# Shaping a minibinder for a DUF2383 protein

The surface of a helical protein poses an awkward chemical problem. Hydrocarbon that a binder could bury lies right beside charged and polar groups that are comfortable in water. Covering the first means pulling water away from the second, and the binder has to make up that cost with side chains of suitable shape and chemistry.

Here the target is a DUF2383 domain-containing protein from unclassified Acidobacteriota, and the binder is a helical miniprotein of 67 residues.

Target sequence: MAERTEREVLQHLIEICRDGERGFRAAAEHVSQPELQTLFKHLAVQRKRFADDLVPHLQRMGANPDDGSGAATLHRGWIHLKAAVPGSHDHAIVTEAKRGEHAALDTYKDALNGMLPPTVSDLVETQCDAIEAATERIRTIDMGYA

Starting binder sequence: SPLSKKLQEAAAKAIKLAKELKKNGKMTKEIKKMFAKYISAFIDLKEDDDEELEEQIDELFDILFSN

Computed backbone of the complex, before any changes:
């Protein structure tokens, strides 16, 4: 396992979490239901914390998350918030949040299969469990529009 | 901490009330707004390491969003 791969994995996890924070804050601003506003604000705070908890581990490996190497914006899951159709805005936003969460979950599961260092693997697994729980909640909400 | 214990007690009461209202078919939009305000307050006041309150917040979300 190459040390370069471990740095790239951590960098990618930090970027996914920062993208998730931005996406959930935008979703909270655009949904109309107060319970969705509150849920999405909560998830944004959670993703900020996840990124912040990973940064020291990346820094110990000699990298800085703000240096822009491989730092292309990962906002694909949230790119369509402005295109929501009037009258069904909340459902469209929930659908986009579900898609973004599946992408984040896949990224975390791939990282865990990549044999992370023991010093960070428990943290990443805990974050993954929280993302999986959030993904399931959002999926259930999305089904409720059916 | 004393604040965390008070918040946990308040969250437990909120969960009990929410379950009763849902069971009786009385979880209206207005009542959901009330619980959203409770949850927001719990989130704002929660200490970072209060795992019990975090689970209680998750349970409140489950009640509000599940059928």
């Amino acid at each position: 396992m190459a040390e370069r791969t471990e740095r790239e994995v951590l960098q990618h996890l930090i970027e996914i979490c920062r993208d998730g924070e931005r996406g959930f804050r935008a979703a909270a601003e655009h949904v109309s239901q107060p319970e969705l506003q509150t849920l999405f604000k909560h998830l944004a705070v959670q993703r900020k914390r996840f990124a912040d908890d990973l940064v020291p581990h990346l820094q110990r490996m000699g990298a800085n998350p703000d240096d822009g190497s491989g730092a292309a914006t990962l906002h694909r899951g949230w790119i369509h918030l402005k295109a929501a159709v009037p009258g069904s805005h909340d459902h469209a936003i929930v659908t986009e949040a579900k898609r973004g969460e599946h992408a984040a979950l896949d990224t975390y599961k791939d990282a865990l299969n990549g044999m992370l260092p023991p010093t960070v693997s428990d943290l990443v697994e805990t974050q993954c469990d929280a993302i999986e729980a959030a993904t399931e909640r959002i999926r259930t909400i999305d089904m409720g529009y059916a | 901490s004393p604040l965390s214990k008070k918040l946990q007690e308040a969250a437990a009461k909120a969960i009990k009330l929410a379950k009763e209202l849902k069971k009786n078919g009385k979880m209206t939009k207005e009542i959901k707004k009330m619980f959203a305000k409770y949850i927001s307050a719990f989130i704002d006041l929660k200490e970072d390491d209060d795992e019990e309150l975090e689970e209680q917040i998750d349970e409140l979300f489950d009640i509000l969003f599940s059928n």

Every structure and every verdict on binding below is a computed prediction, untested by experiment. Each design is compared with the parent sequence, meaning the best one so far. That is initially the starting binder, which has no reliably predicted position on the target. Target residues are always labelled as such, and all others belong to the binder.

Design 1. With A36Y/F61K/F65D, predicted affinity falls. A small alanine on helix 2 becomes a tyrosine, while two phenylalanines on helix 3 become charged. Losing those rings may remove useful nonpolar surface, but neither sequence docks convincingly, so there are no contacts to check that against.

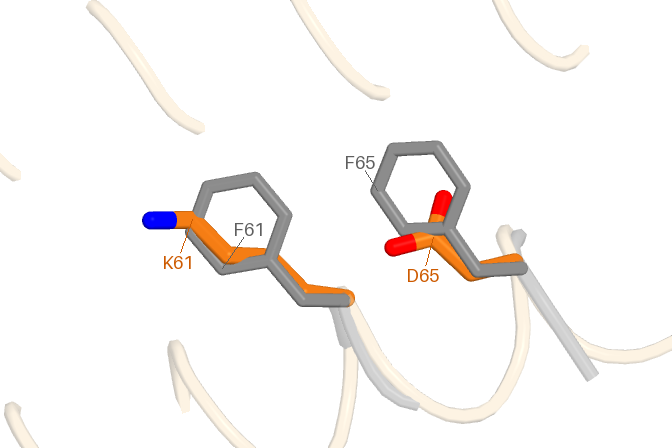
F61K/F65D, with the old binder laid onto the new pose and no target residue near enough to draw; close-ups show old side chains in gray, new ones in orange and target residues in blue. The close-ups each come from a single predicted structure, whose polar contacts are dashed; the discussion ignores those that don't recur across predictions.

Design 2. K33E/F61K is predicted to impair binding. It reverses a charge on helix 2 and again trades the ring at position 61 for lysine. The binder's placement remains uncertain, leaving the cause open.

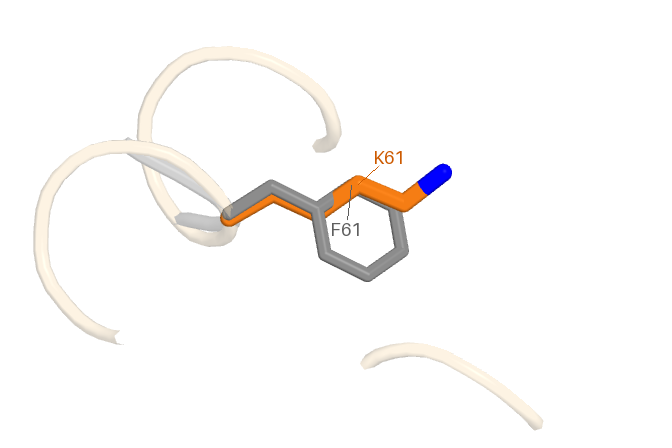
F61K, with the old binder laid onto the new pose and no target residue close enough to show.

Design 3. The modelled interaction gets weaker with D48Y/F65E. A loop aspartate becomes aromatic and a helix 3 phenylalanine becomes acidic. This is the second setback involving an acid at position 65, although no trustworthy complex is available to explain either.

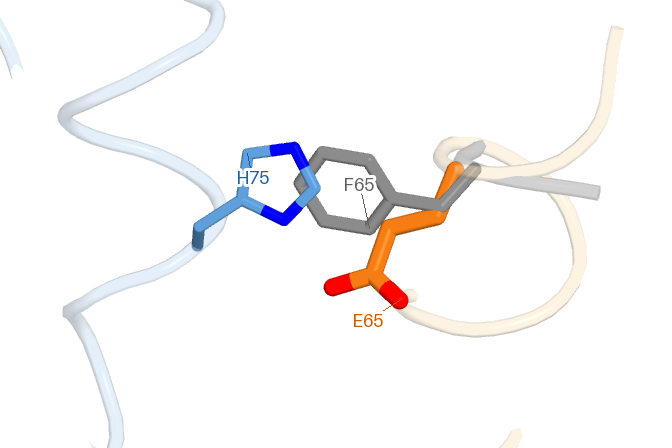
F65E and target H75, with the old binder laid onto the new pose.

Design 4. For I39Y/I43R/D58N, predicted affinity decreases. Two isoleucines on helix 2 give way to larger, more polar residues, and helix 3 loses a negative charge. The binder still finds no definite seat, so contacts cannot account for the decline.

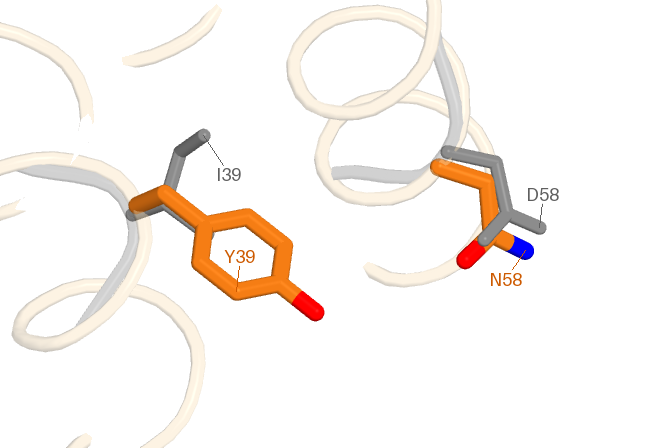
I39Y/D58N, with the old binder laid onto the new pose and no target residue within drawing range.

Design 5. D58Y/F61N makes the modelled interaction weaker. In effect, an aromatic ring moves one turn along helix 3, leaving a small amide at position 61. No dependable binding arrangement emerges, and the starting binder remains the parent sequence.

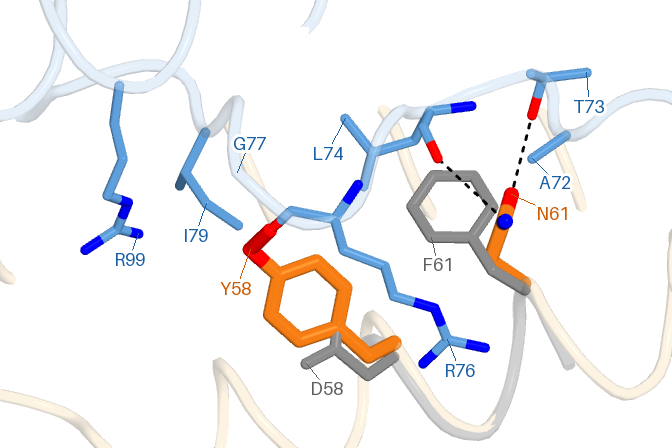
D58Y/F61N near target residues including L74, R76, I79 and R99, with the old binder laid onto the new pose.

Design 6. With K33E/E51I/F61M, predicted affinity rises sharply. The binder now takes up a well-defined position. M61 lies against target T38 and L39, I51 rests on target R49, and E33 touches target P34, though it also sits near the like charge of target E35. Flexible methionine may fit where a rigid ring does not, and isoleucine can cover the hydrocarbon stem of an arginine. K33E also appears in design 2 without such a gain, but the three contributions cannot be separated. All three replacements carry forward in the new parent sequence.

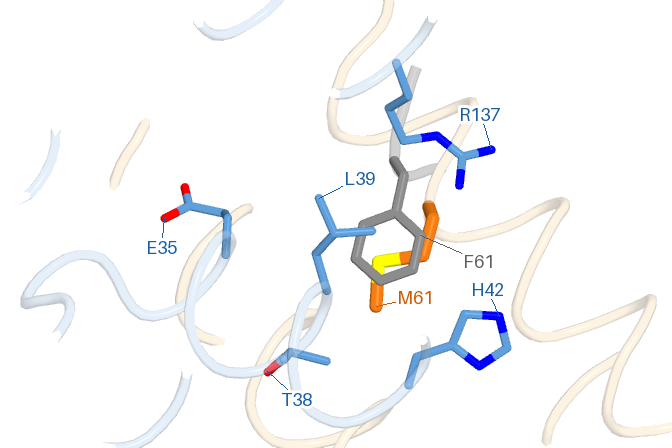
F61M among target E35, T38, L39, H42 and R137.

Design 7. K32E/S40D/D58E is predicted to impair binding severely. In the parent sequence, K32 grazes target E35, S40 hydrogen bonds to target K41, and D58 hydrogen bonds to target H42. The variant can no longer be placed reliably. An acid at position 32 could repel target E35, and the extra methylene of E58 could misalign the bond to the histidine.

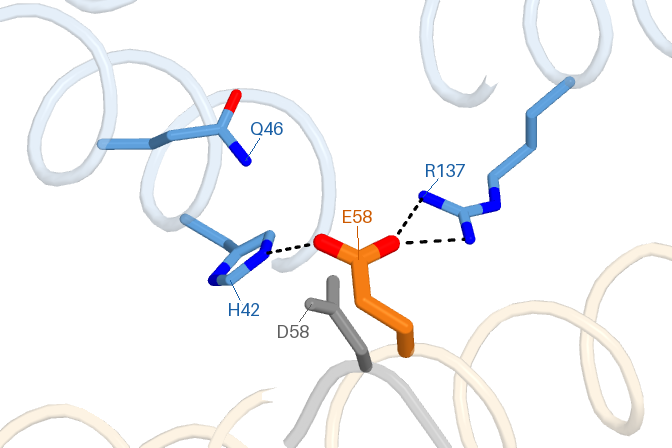
D58E beside target H42, Q46 and R137.

Design 8. Predicted affinity falls steeply with E33K/D58E/M61K, and the defined docking is lost. Restoring K33 ought to relieve repulsion from target E35, so suspicion rests on the other two replacements. Lysine brings a charge to the spot where M61 covers target T38 and L39, while D58E again lengthens the partner of target H42.

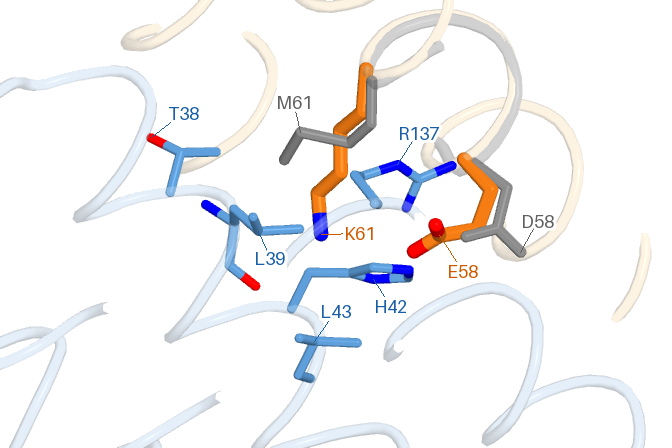
D58E/M61K laid onto the earlier design's pose, with target T38, L39, H42, L43 and R137.

Design 9. I43N/F65Y leaves the modelled interaction much weaker. I43 normally leans on target K41 and H42, and F65 nestles among target E35, L36, L39, R137 and I141. Afterward, no clear complex is predicted. Both replacements put polar groups into packing positions, where they may lose water without finding a hydrogen bond in return.

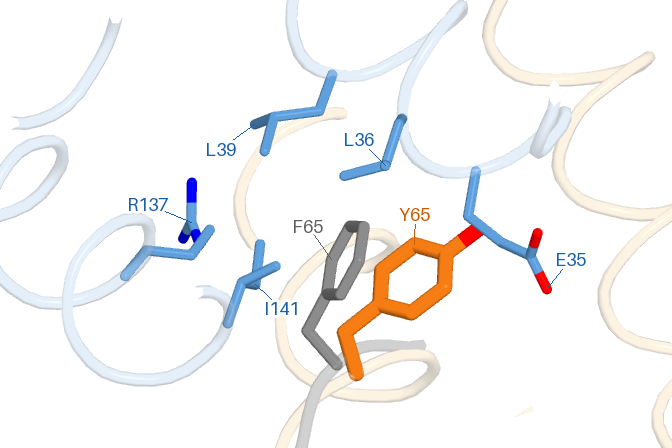
F65Y laid onto the earlier design's pose, with target E35, L36, L39, R137 and I141.

Design 10. With E54N/M61Q, predicted affinity decreases greatly. E54 lies along target R49 and forms a salt bridge with it, which a short, neutral asparagine cannot reproduce. Glutamine is about as long as methionine but offers target T38 and L39 a polar tip. Either change could explain why the binder's position becomes uncertain.

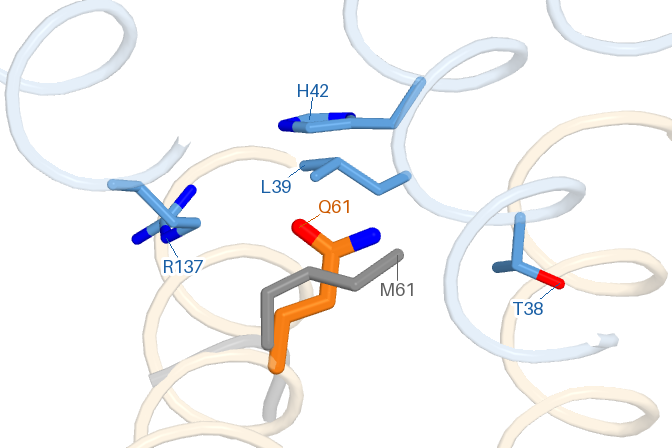
M61Q laid onto the earlier design's pose, with target T38, L39, H42 and R137.

Design 11. A36T/I39S/D58S brings a large fall in predicted affinity. In the parent sequence, A36 sits against target P34 and E35 and has a backbone hydrogen bond with target T38, which I39 also touches. The variant has no settled placement. Serine may be too small to replace I39, or to reach target H42 from position 58, and threonine favors a helix less than alanine does.

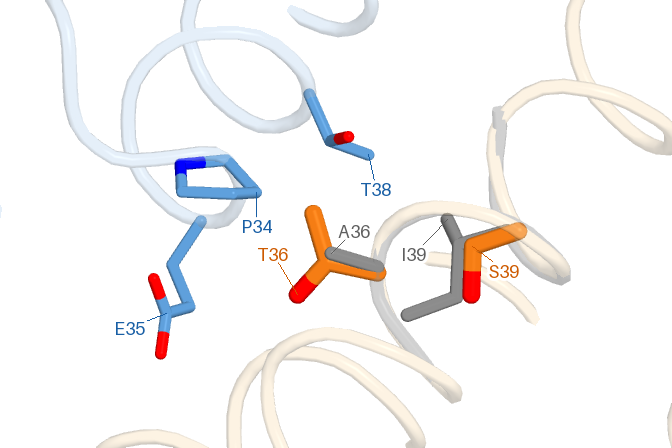
A36T/I39S laid onto the earlier design's pose, with target P34, E35 and T38.

Design 12. A36L/S40N is predicted to improve binding. L36 keeps alanine's contacts with target P34 and E35, and meets target T38 through packing in place of the backbone hydrogen bond. N40 retains serine's hydrogen bond to target K41 while also touching and hydrogen bonding to target T38. Elsewhere, E54 gains contact with target Q46 and E33 leaves target P34. The two larger side chains plausibly enclose the threonine better, suiting both its methyl and its hydroxyl. This becomes the parent sequence.

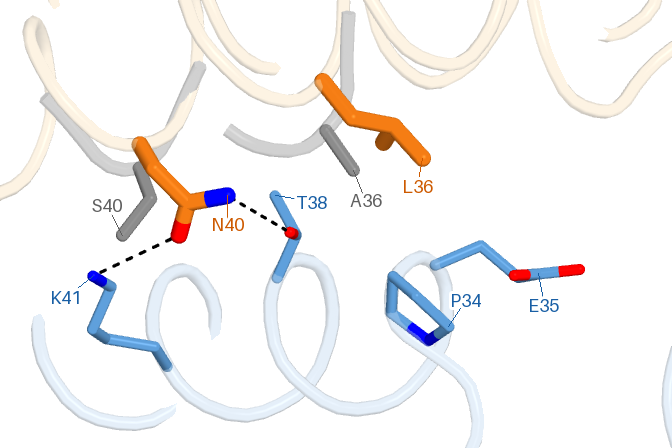
A36L/S40N beside target P34, E35, T38 and K41.

Design 13. The modelled interaction gets far weaker with N40D/F65V. D40 forms a salt bridge with target K41 but gives up both the hydrogen bond and the packing with target T38. V65 still reaches target E35 and R137, but loses phenylalanine's contacts with target L39 and I141. A new charge pair apparently cannot compensate for these combined losses.

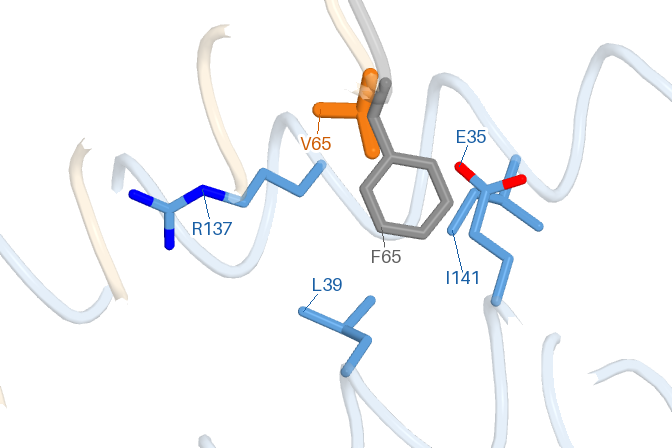
F65V with target E35, L39, R137 and I141.

Design 14. For N40Q/D44W, predicted affinity falls heavily, and the binder lacks a credible docked position. Glutamine keeps the amide of N40 but extends it by one carbon, perhaps overshooting target T38 and K41. Tryptophan removes the acid through which D44 pairs with target K41, and adds considerable bulk.

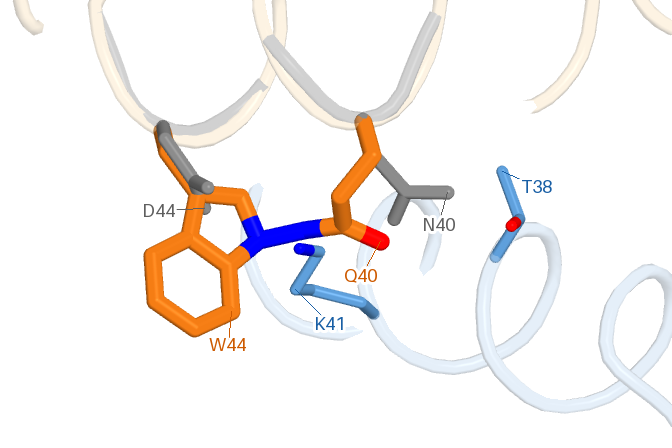
N40Q/D44W laid onto the earlier design's pose, with target T38 and K41.

Design 15. L36K/K46M is predicted to impair binding greatly. L36 covers target P34, E35 and T38, whereas K46, in a loop, only brushes target V45. That makes the loss of leucine the likelier cause. Lysine might look like a natural partner for target E35, yet the variant yields no reliable complex.

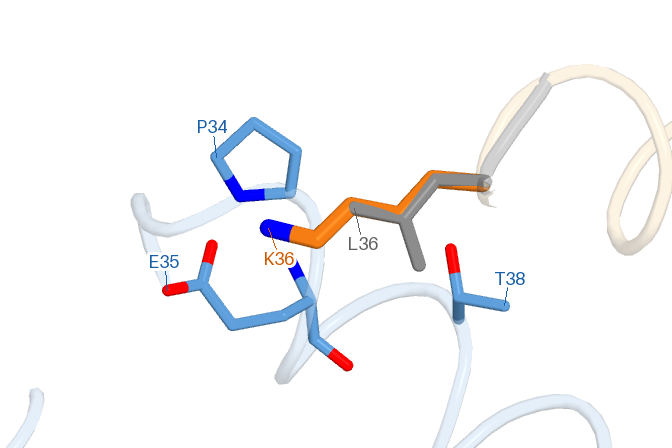
L36K laid onto the earlier design's pose, with target P34, E35 and T38.

Design 16. With E55N/F65L, predicted affinity increases greatly. Position 55 makes no consistent target contact before or after. L65 keeps the ring's contacts with target E35, L39 and R137 and drops the one with target I141, so the contacts alone do not explain the gain. Leucine may fit more comfortably, or removing a charge may ease repulsion within the acidic helix 3. Both replacements pass into the parent sequence.

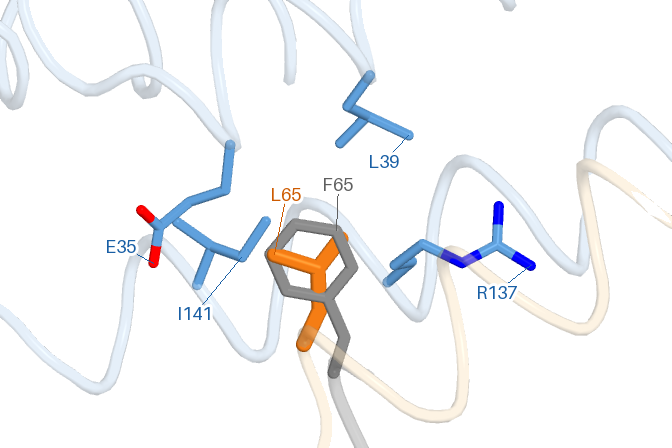
F65L with target E35, L39, R137 and I141.

Design 17. E54L/D58Q/L65E makes the modelled interaction much weaker. L54 still touches target Q46 and R49 and adds target H42, but the salt bridge to target R49 is gone. Q58 keeps a hydrogen bond to target H42 and rests against it, while losing the salt bridge that D58 now makes with target R137. E65 pairs with that arginine instead, at the expense of leucine's contacts with target E35 and L39. Meanwhile, M61 gains target H42 and L36 loses target P34. Extra packing around the histidine seems a poor exchange for the original placement of acids and hydrocarbon.

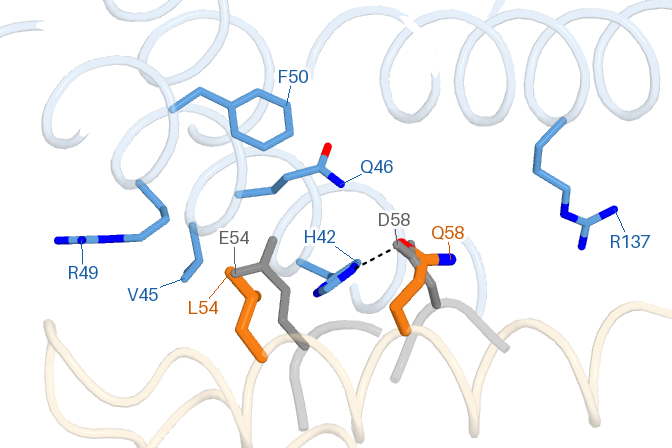
E54L/D58Q among target H42, V45, Q46, R49, F50 and R137.

Design 18. Predicted affinity decreases sharply with I51E/L65F, which restores two starting residues. Like isoleucine, E51 lies against target R49, but it forms no salt bridge despite the opposite charges. F65 keeps target E35 and L39 and swaps target R137 for target I141. The result fits a preference for leucine at position 65, although the change at position 51 could also be responsible.

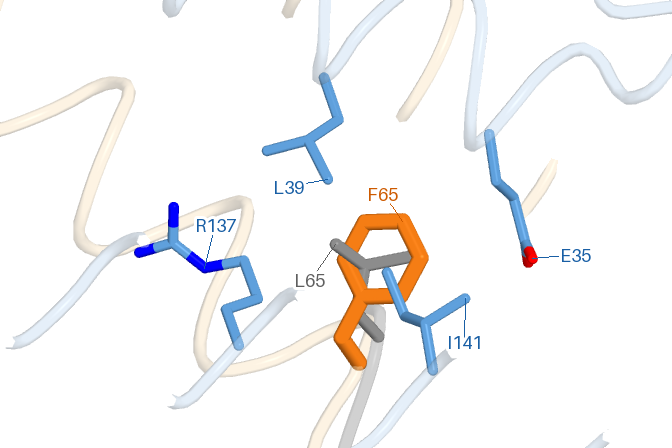
L65F with target E35, L39, R137 and I141.

The best overall is design 16, which differs from the start by K33E/A36L/S40N/E51I/E55N/F61M/F65L. Its interface is modelled with confidence, and its predicted affinity is far above that of the starting binder.

Final binder sequence: SPLSKKLQEAAAKAIKLAKELKKNGKMTKEIKEMFLKYINAFIDLKEDDDIELENQIDELMDILLSN

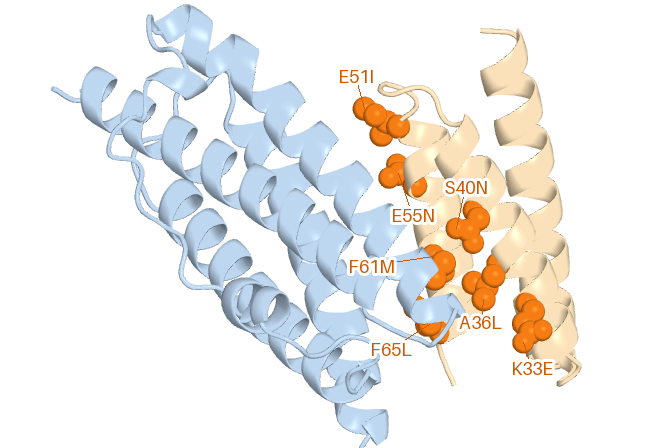
The whole final complex, with the target in pale blue, the binder in pale orange and side chains that differ from the start as orange spheres.

For this target, the predictions favor two binder helices that combine nonpolar packing with well-placed acids. On helix 2, that means leucine at position 36 over target P34, E35 and T38, isoleucine at 39 against target T38, and isoleucine at 43 against target K41 and H42. The short amide of N40 hydrogen bonds to target T38. On helix 3, methionine at 61 and leucine at 65 cover target L39 and its neighbors, while I57 meets target H42 and I51 meets target R49.

The favored acids answer the target's positive charges. D44 pairs with target K41, E54 with target R49, and both D58 and D62 with target R137, with D58 also hydrogen bonding to target H42.

The predictions disfavor designs that put charged or polar residues at the nonpolar positions, shrink position 65 to valine, lengthen N40 or D58, or remove the acids at 44, 54 or 58. Because replacements always come in groups, these preferences are inferences. The most consistent is to keep positions 61 and 65 nonpolar and to leave aspartate at 58.